# Side-chain preferences at the interface of a minibinder and a Cytophagales stress responsive protein

The binder covered a surface of the Cytophagales stress responsive protein where a helical stretch, rich in charged and polar side chains, adjoined a largely hydrophobic patch of strand and loop.

Target sequence: MNKRRSFFNKSLLSLAGLSLMPTILKATQKDKVINGRFIHMVFFWLKPETDIADFQRATENFLMQVPEIVNYHLGEPAGTPREVVNNTYSVSLVVTFASKEDQDIYQKHQAHLKYIEENKDKWTDVKIFDSWGKED

Starting minibinder, 72 residues: QEEEEELSEEEEKQLKLKVMVQYYDFYEENPDGSDEELYKYLEKFFKEKGLSKELLEKFFEELLEMGEYIFI

A model of the two together, with the target as the first chain:
Amino acid sequence: MNKRRSFFNKSLLSLAGLSLMPTILKATQKDKVINGRFIHMVFFWLKPETDIADFQRATENFLMQVPEIVNYHLGEPAGTPREVVNNTYSVSLVVTFASKEDQDIYQKHQAHLKYIEENKDKWTDVKIFDSWGKED
Amino acid sequence: QEEEEELSEEEEKQLKLKVMVQYYDFYEENPDGSDEELYKYLEKFFKEKGLSKELLEKFFEELLEMGEYIFI
């Protein structure tokens, strides 16, 4: 009666790059934490006539002009069920910064201010959540 | 004759962006600031720049209409 372990042993030994494991694990662990400890979260409710794809393009265009942004995520409701999931917004934006000072620069940046002026009539509501990640 | 007629449409847009920066700075320092206190803060800025009271009134009204959703 053959055992499953014989094929497992052959696979594992032929792929043994064990000397590289600590470096790969270290990089993987760092990648789980979002870069930029100050996180600015914005949820837009758009008017029905607003083209969501055009709105997202306008949003991304201004984001690319602000060097103080560490990372961003621009998305839509995922539509997962459950009562506690809010699927009523149209677009979600998460922006991260190294500091509160960098968030202030973002807020006052000419690209951001122009974006607000050009797009403010497209939303009916906005909800904002600002949070600090843990310092070490 | 009012001096606001000298500003091109683009120049007025650029001025409004600068006024929005003043609005941001005011509320960063005065989280509970009143509309009257904001007006006085902006009036000082307009005086220093030699800008007309008519432009001040226009931008102040526009800022109040934008409300707390100005900075996202």

The binder's first helix lay along target residues Lys100 to Glu117, while its C-terminal tail reached the target's His40, Phe44, Trp123 and Val126. Below, His40, Val42, Phe44 and residues numbered 100 or above belong to the target, and all others to the binder.

All structures and binding outcomes were computed from predicted interfaces, and none was measured. Each mutant was built from and compared with the best design so far, called the working design.

## 1. Positions 17, 70 and 71

Our model suggested that Leu17 to Gln, Ile70 to Tyr and Phe71 to Thr hindered recognition of the target. Gln17 kept Leu113 but lost Gln110 and Lys114, and Thr71 traded ring packing for a backbone hydrogen bond. Tyr70's new packing on Ile116 and Lys120 apparently did not compensate.

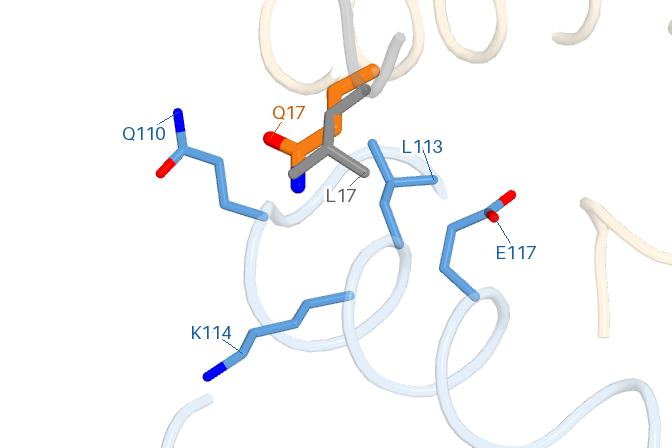
Leu17 to Gln (old side chain gray, new orange) beside target Gln110, Leu113, Lys114 and Glu117 (blue). Each close-up shows one of several predicted models, with close polar atoms joined by dashes; the text follows the consensus of the predictions, so the two can differ.

## 2. Positions 24, 28 and 72

For Tyr24 to Arg, Glu28 to Arg and Ile72 to Val, much weaker binding was computed. No reliable pose emerged. Tyr24 had rested against Lys108 and Glu28 had paired with Lys100, so those lysines may have repelled the arginines.

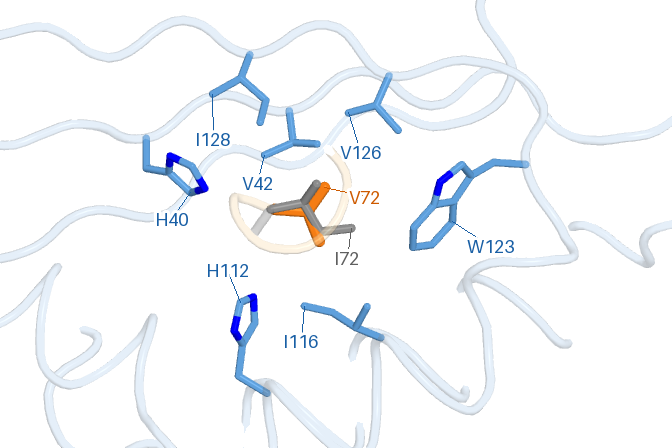
Ile72 to Val, with target His40, Val42, Trp123 and Val126.

## 3. Positions 17, 20 and 24

Leu17 to Ile, Met20 to Gln and Tyr24 to Asp produced far weaker predicted binding. The binder could not be placed with confidence. All three original side chains had packed against the target's helical stretch, and the polar replacements plausibly eroded that surface.

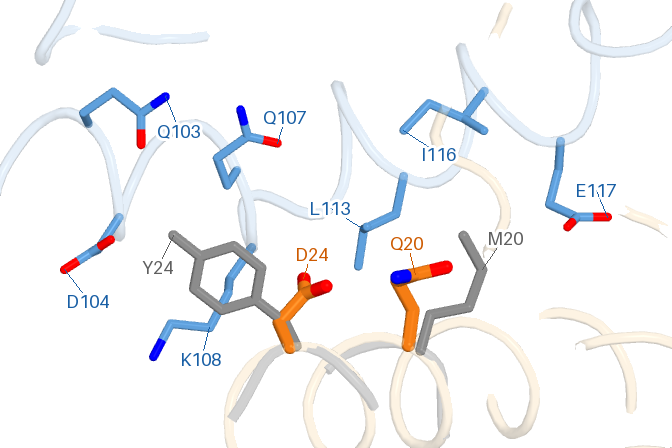
Tyr24 to Asp and Met20 to Gln, overlaid on the earlier pose, with target Asp104, Lys108 and Leu113.

## 4. Positions 16, 24 and 70

The mutant with Lys16 to Arg, Tyr24 to Phe and Ile70 to Val underperformed the working design in modelled binding. Arg16 preserved the Glu117 salt bridge, and Val70 reached Lys120. Phe24, lacking a hydroxyl, lost the hydrogen bond to Asp104, one possible cause of the decline.

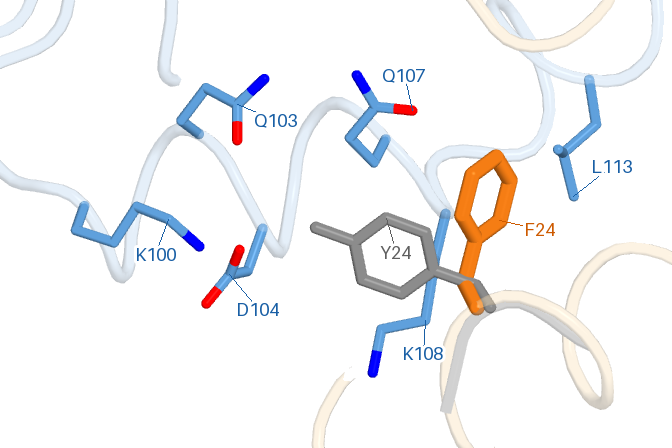
Tyr24 to Phe, with target Asp104, Gln107, Lys108 and Leu113.

## 5. Positions 20 and 71

Our model suggested that Met20 to Leu and Phe71 to Val impaired recognition. Leu20 retained Leu113 but no longer reached Glu117. Val71 made backbone hydrogen bonds to His40 and Gln107, which seemed a poor substitute for the ring's packing on Gln107 and Leu113.

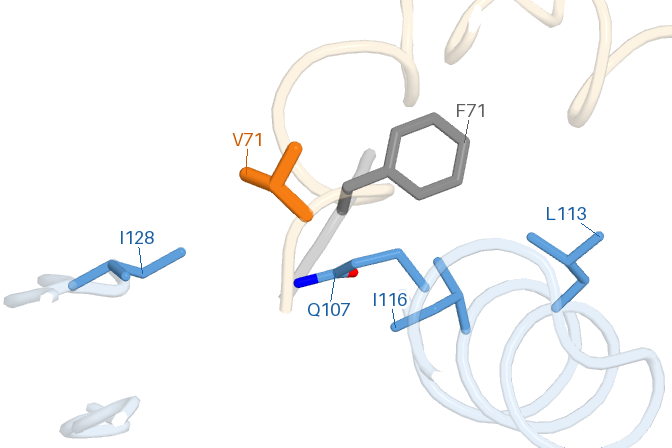
Phe71 to Val, with target Gln107, Leu113, Ile116 and Ile128.

## 6. Positions 17, 24 and 72

With Leu17 to Ser, Tyr24 to Ser and Ile72 to Gln, computed binding fell sharply. There was no dependable pose to inspect. The serines probably removed helix packing, while polar glutamine would be ill suited to the hydrophobic pocket that Ile72 had occupied.

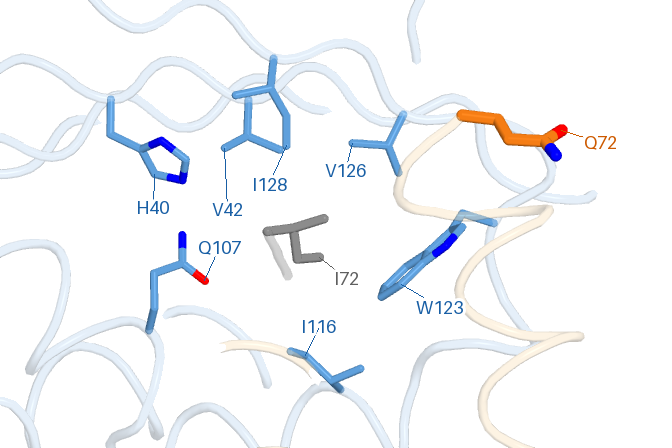
Ile72 to Gln, overlaid on the earlier pose, with target Val42, Trp123 and Val126.

## 7. Positions 68 and 72

Glu68 to Gly and Ile72 to Val produced tighter predicted binding, and both entered the working design. Val72 kept the backbone hydrogen bonds to His40, Tyr106 and His112, exchanging Ile116 and Ile128 for Val42, while Ile70 settled against Ile116 and Lys120. Position 68 had no persistent target contact, but flexible glycine may have let the tail adjust, so neither change could take sole credit.

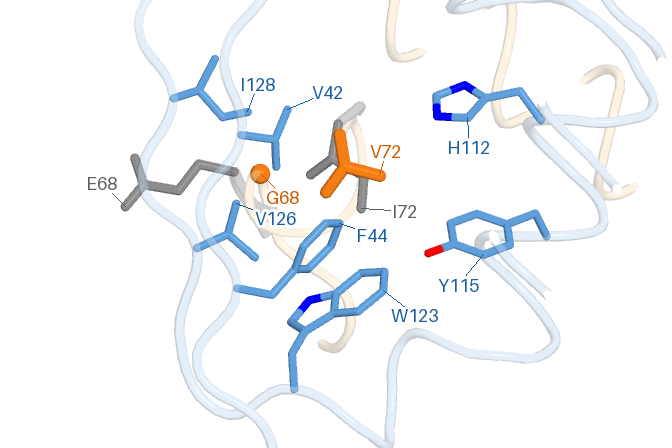
Ile72 to Val and Glu68 to Gly, with target Val42, Phe44, Trp123 and Val126.

## 8. Positions 16 and 28

The mutant with Lys16 to Glu and Glu28 to Phe fell far below the working design in predicted binding. The salt bridges to Glu117 and Lys100 both disappeared. Glu16 paired with Lys120 instead, but sat beside the like-charged Glu117, and Phe28 only grazed the target.

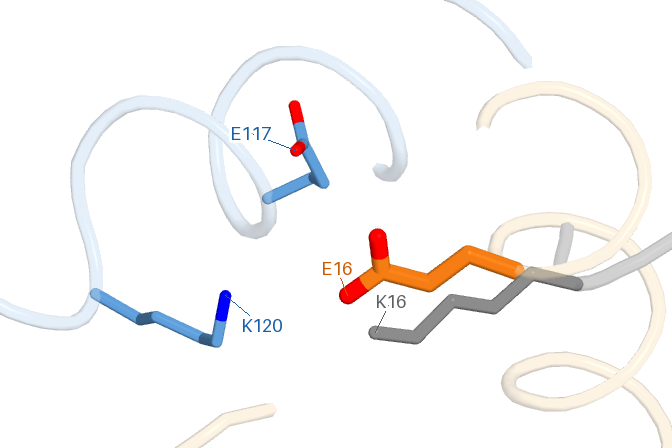
Lys16 to Glu, with target Glu117 and Lys120.

## 9. Positions 13, 15 and 18

Our model suggested that Lys13 to Leu, Leu15 to Val and Lys18 to Asp enhanced recognition, and all three were carried forward. Leu13 now brushed Glu117, the other two still lacked steady target contacts, and Met20 lost its packing on Glu117. These contacts did not explain the gain.

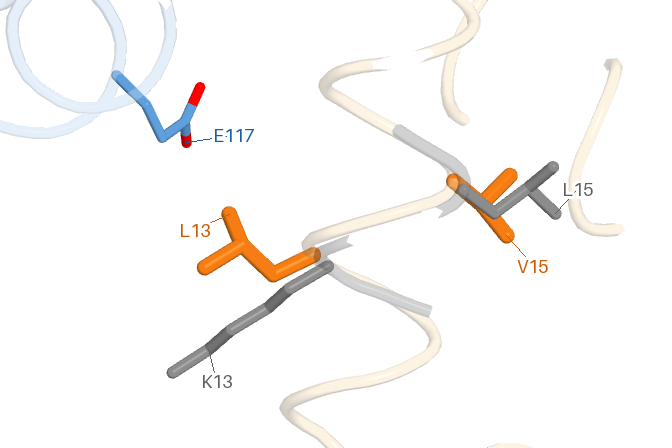
Lys13 to Leu and Leu15 to Val, with target Glu117.

## 10. Positions 16, 25 and 71

For Lys16 to Ala, Asp25 to Glu and Phe71 to Leu, weaker binding was computed. Glu25 maintained the Lys108 salt bridge, and Leu71 touched the target as lightly as Phe71 now did. The likelier costs were the lost bridge from position 16 to Glu117 and Ile70's lost packing.

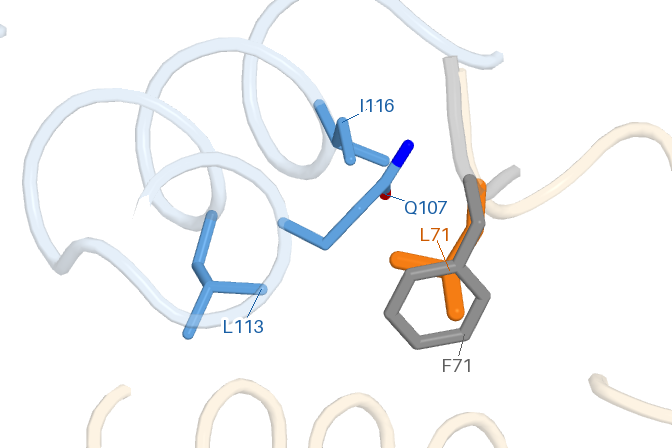
Phe71 to Leu, with target Gln107, Leu113 and Ile116.

## 11. Positions 17, 69 and 70

Leu17 to Asp, Tyr69 to Trp and Ile70 to Thr produced weaker predicted binding. Asp17 lost Lys114 and set a charge against nonpolar Leu113. Trp69 lacked the earlier backbone hydrogen bond to Trp123, and Thr70 gave up packing on Ile116 and Lys120, so each change could have contributed.

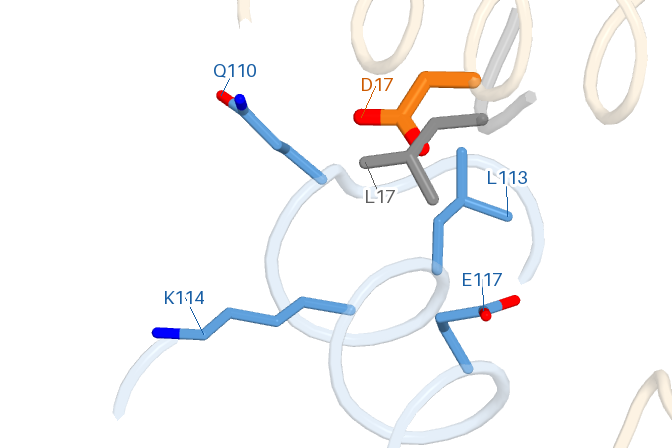
Leu17 to Asp, with target Gln110, Leu113, Lys114 and Glu117.

## 12. Positions 24, 71 and 72

The mutant with Tyr24 to Arg, Phe71 to Ala and Val72 to Ile greatly underperformed the working design in modelled binding. Ile72 reproduced valine's contacts, which pointed toward the other changes. Arg24 contacted only Gln107, losing Gln103, Asp104 and Lys108, and the bridge from Glu28 to Lys100 also broke.

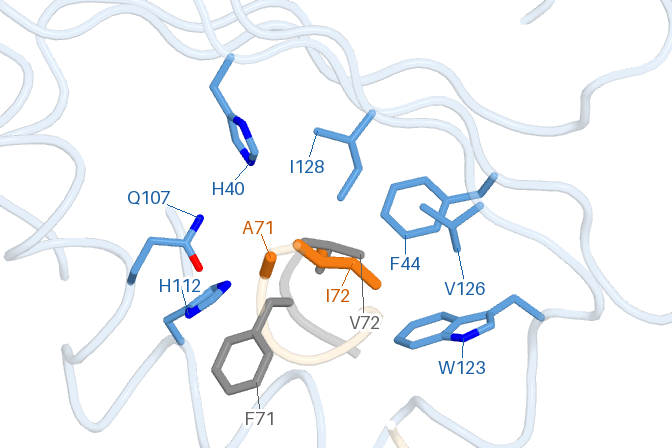
Val72 to Ile and Phe71 to Ala, with target His40, Phe44, Gln107 and Trp123.

## 13. Positions 28, 71 and 72

Our model suggested that Glu28 to Ala, Phe71 to Asn and Val72 to Ser severely hindered recognition. Ala28 could not pair with Lys100. Ser72 kept its backbone hydrogen bonds but packed only on Phe44, presumably leaving the pocket underfilled despite new backbone bonds from Asn71.

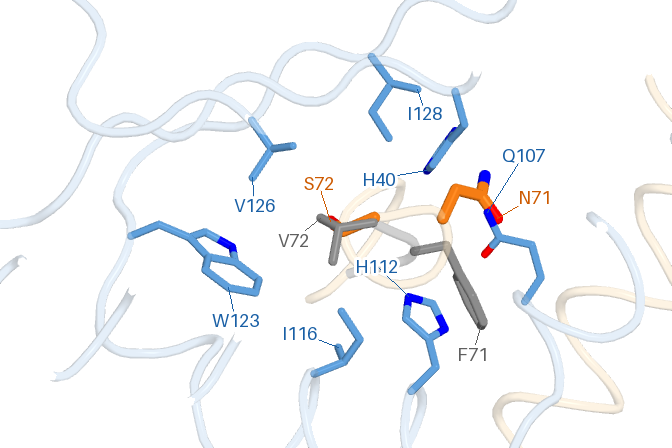
Val72 to Ser and Phe71 to Asn, with target His40, Gln107, Trp123 and Val126.

## 14. Positions 13, 14 and 71

For Leu13 to Gln, Gln14 to Arg and Phe71 to Asp, much weaker binding was computed. Position 13 remained peripheral, while Arg14 lost the hydrogen bond to Gln110. Asp71 bonded through its backbone to His40 and Gln107, but Ile70 lost its packing, suggesting an unfavorable rearrangement of the tail.

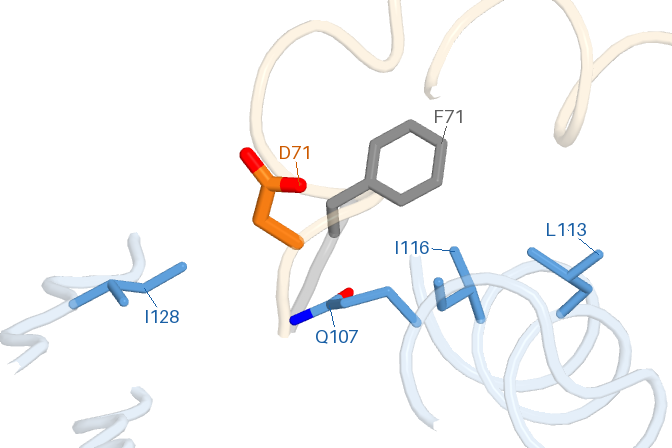
Phe71 to Asp, with target Gln107, Leu113, Ile116 and Ile128.

## 15. Positions 21, 38 and 69

Val21 to Ala, Leu38 to Phe and Tyr69 to Asn produced tighter predicted binding, and all joined the working design. Ala21 still touched Lys108, and Asp25 now packed on that lysine too, perhaps because alanine allowed a closer approach. Asn69 lost the backbone bond to Trp123 and position 38 stayed off the interface, leaving individual contributions unresolved.

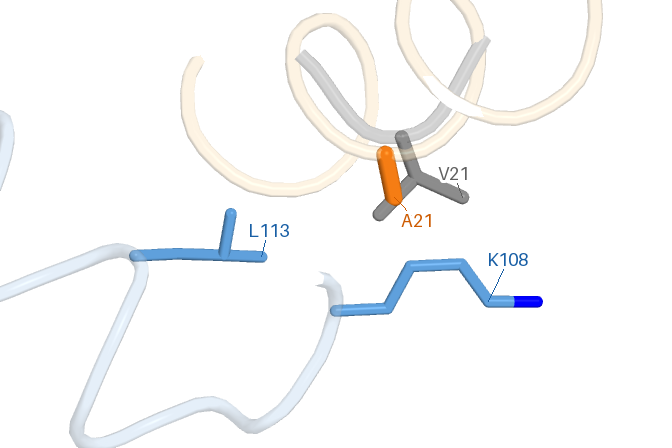
Val21 to Ala, with target Lys108 and Leu113.

## 16. Positions 17, 66 and 72

The mutant with Leu17 to Gln, Met66 to Tyr and Val72 to Ala fell far short of the working design in predicted binding. Tyr66 added a hydrogen bond to Asp121, but Gln17 lost Lys114, and Ala72 no longer reached Val42, Trp123 or Val126. Like serine, alanine appeared too small for the pocket.

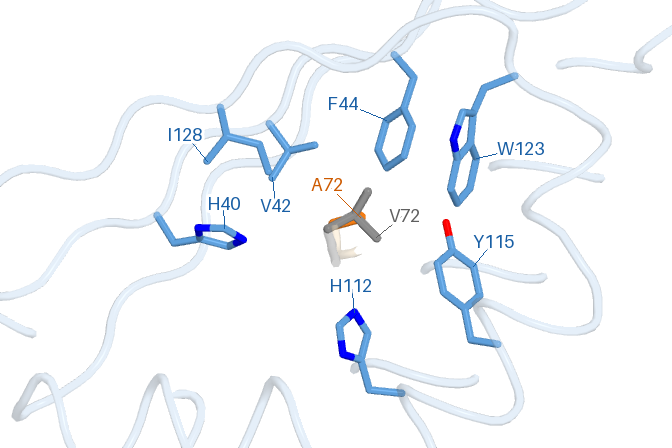
Val72 to Ala, with target His40, Val42, Phe44 and Trp123.

## 17. Positions 3, 19 and 55

Our model suggested that Glu3 to Asp, Val19 to Ala and Leu55 to Ile left recognition essentially unaffected. None of these positions held a steady target contact before or after, and the changes were not retained.

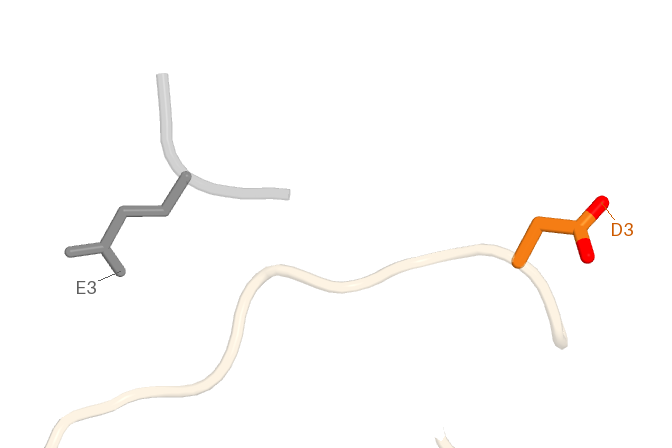
Glu3 to Asp, with the old binder overlaid on the new pose and no target residue near enough to draw.

## What the target favored

Mutant 15 was the best design overall, with a confidently modelled interface and far better predicted binding than the start. It combined the changes introduced in mutants 7, 9 and 15.

Final sequence: QEEEEELSEEEELQVKLDVMAQYYDFYEENPDGSDEEFYKYLEKFFKEKGLSKELLEKFFEELLEMGGNIFV

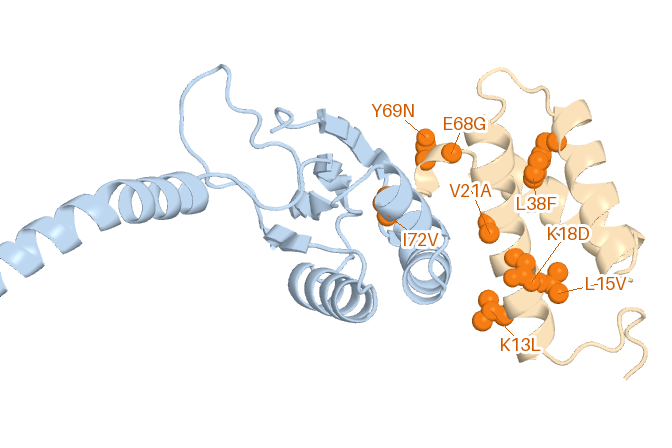
The final complex, with the target pale blue, the binder pale orange and side chains that differ from the start as orange spheres.

Because every mutant carried several changes, preferences at single positions remained inferences. In the tail, the predictions favored a branched hydrophobic residue at 72, valine or isoleucine, filling the pocket at Phe44, Trp123 and Val126 while its backbone bonded to His40 and Tyr106. They also favored Ile70 against Ile116 and Lys120, and phenylalanine at 71, where every replacement accompanied a decline even though the ring's final contacts were light.

Along the first helix, the predictions favored nonpolar Leu17 and Met20 over Leu113, a small residue at 21, and Tyr24 for both ring packing and hydrogen bonding. Complementary polar groups surrounded them, with Gln14 meeting Gln110, Lys16 meeting Glu117, Asp25 meeting Lys108 and Glu28 meeting Lys100. The modelled results argued against polar residues at 17, replacing Tyr24, removing or reversing the charges at 16 and 28, and placing a very small or polar side chain at 72.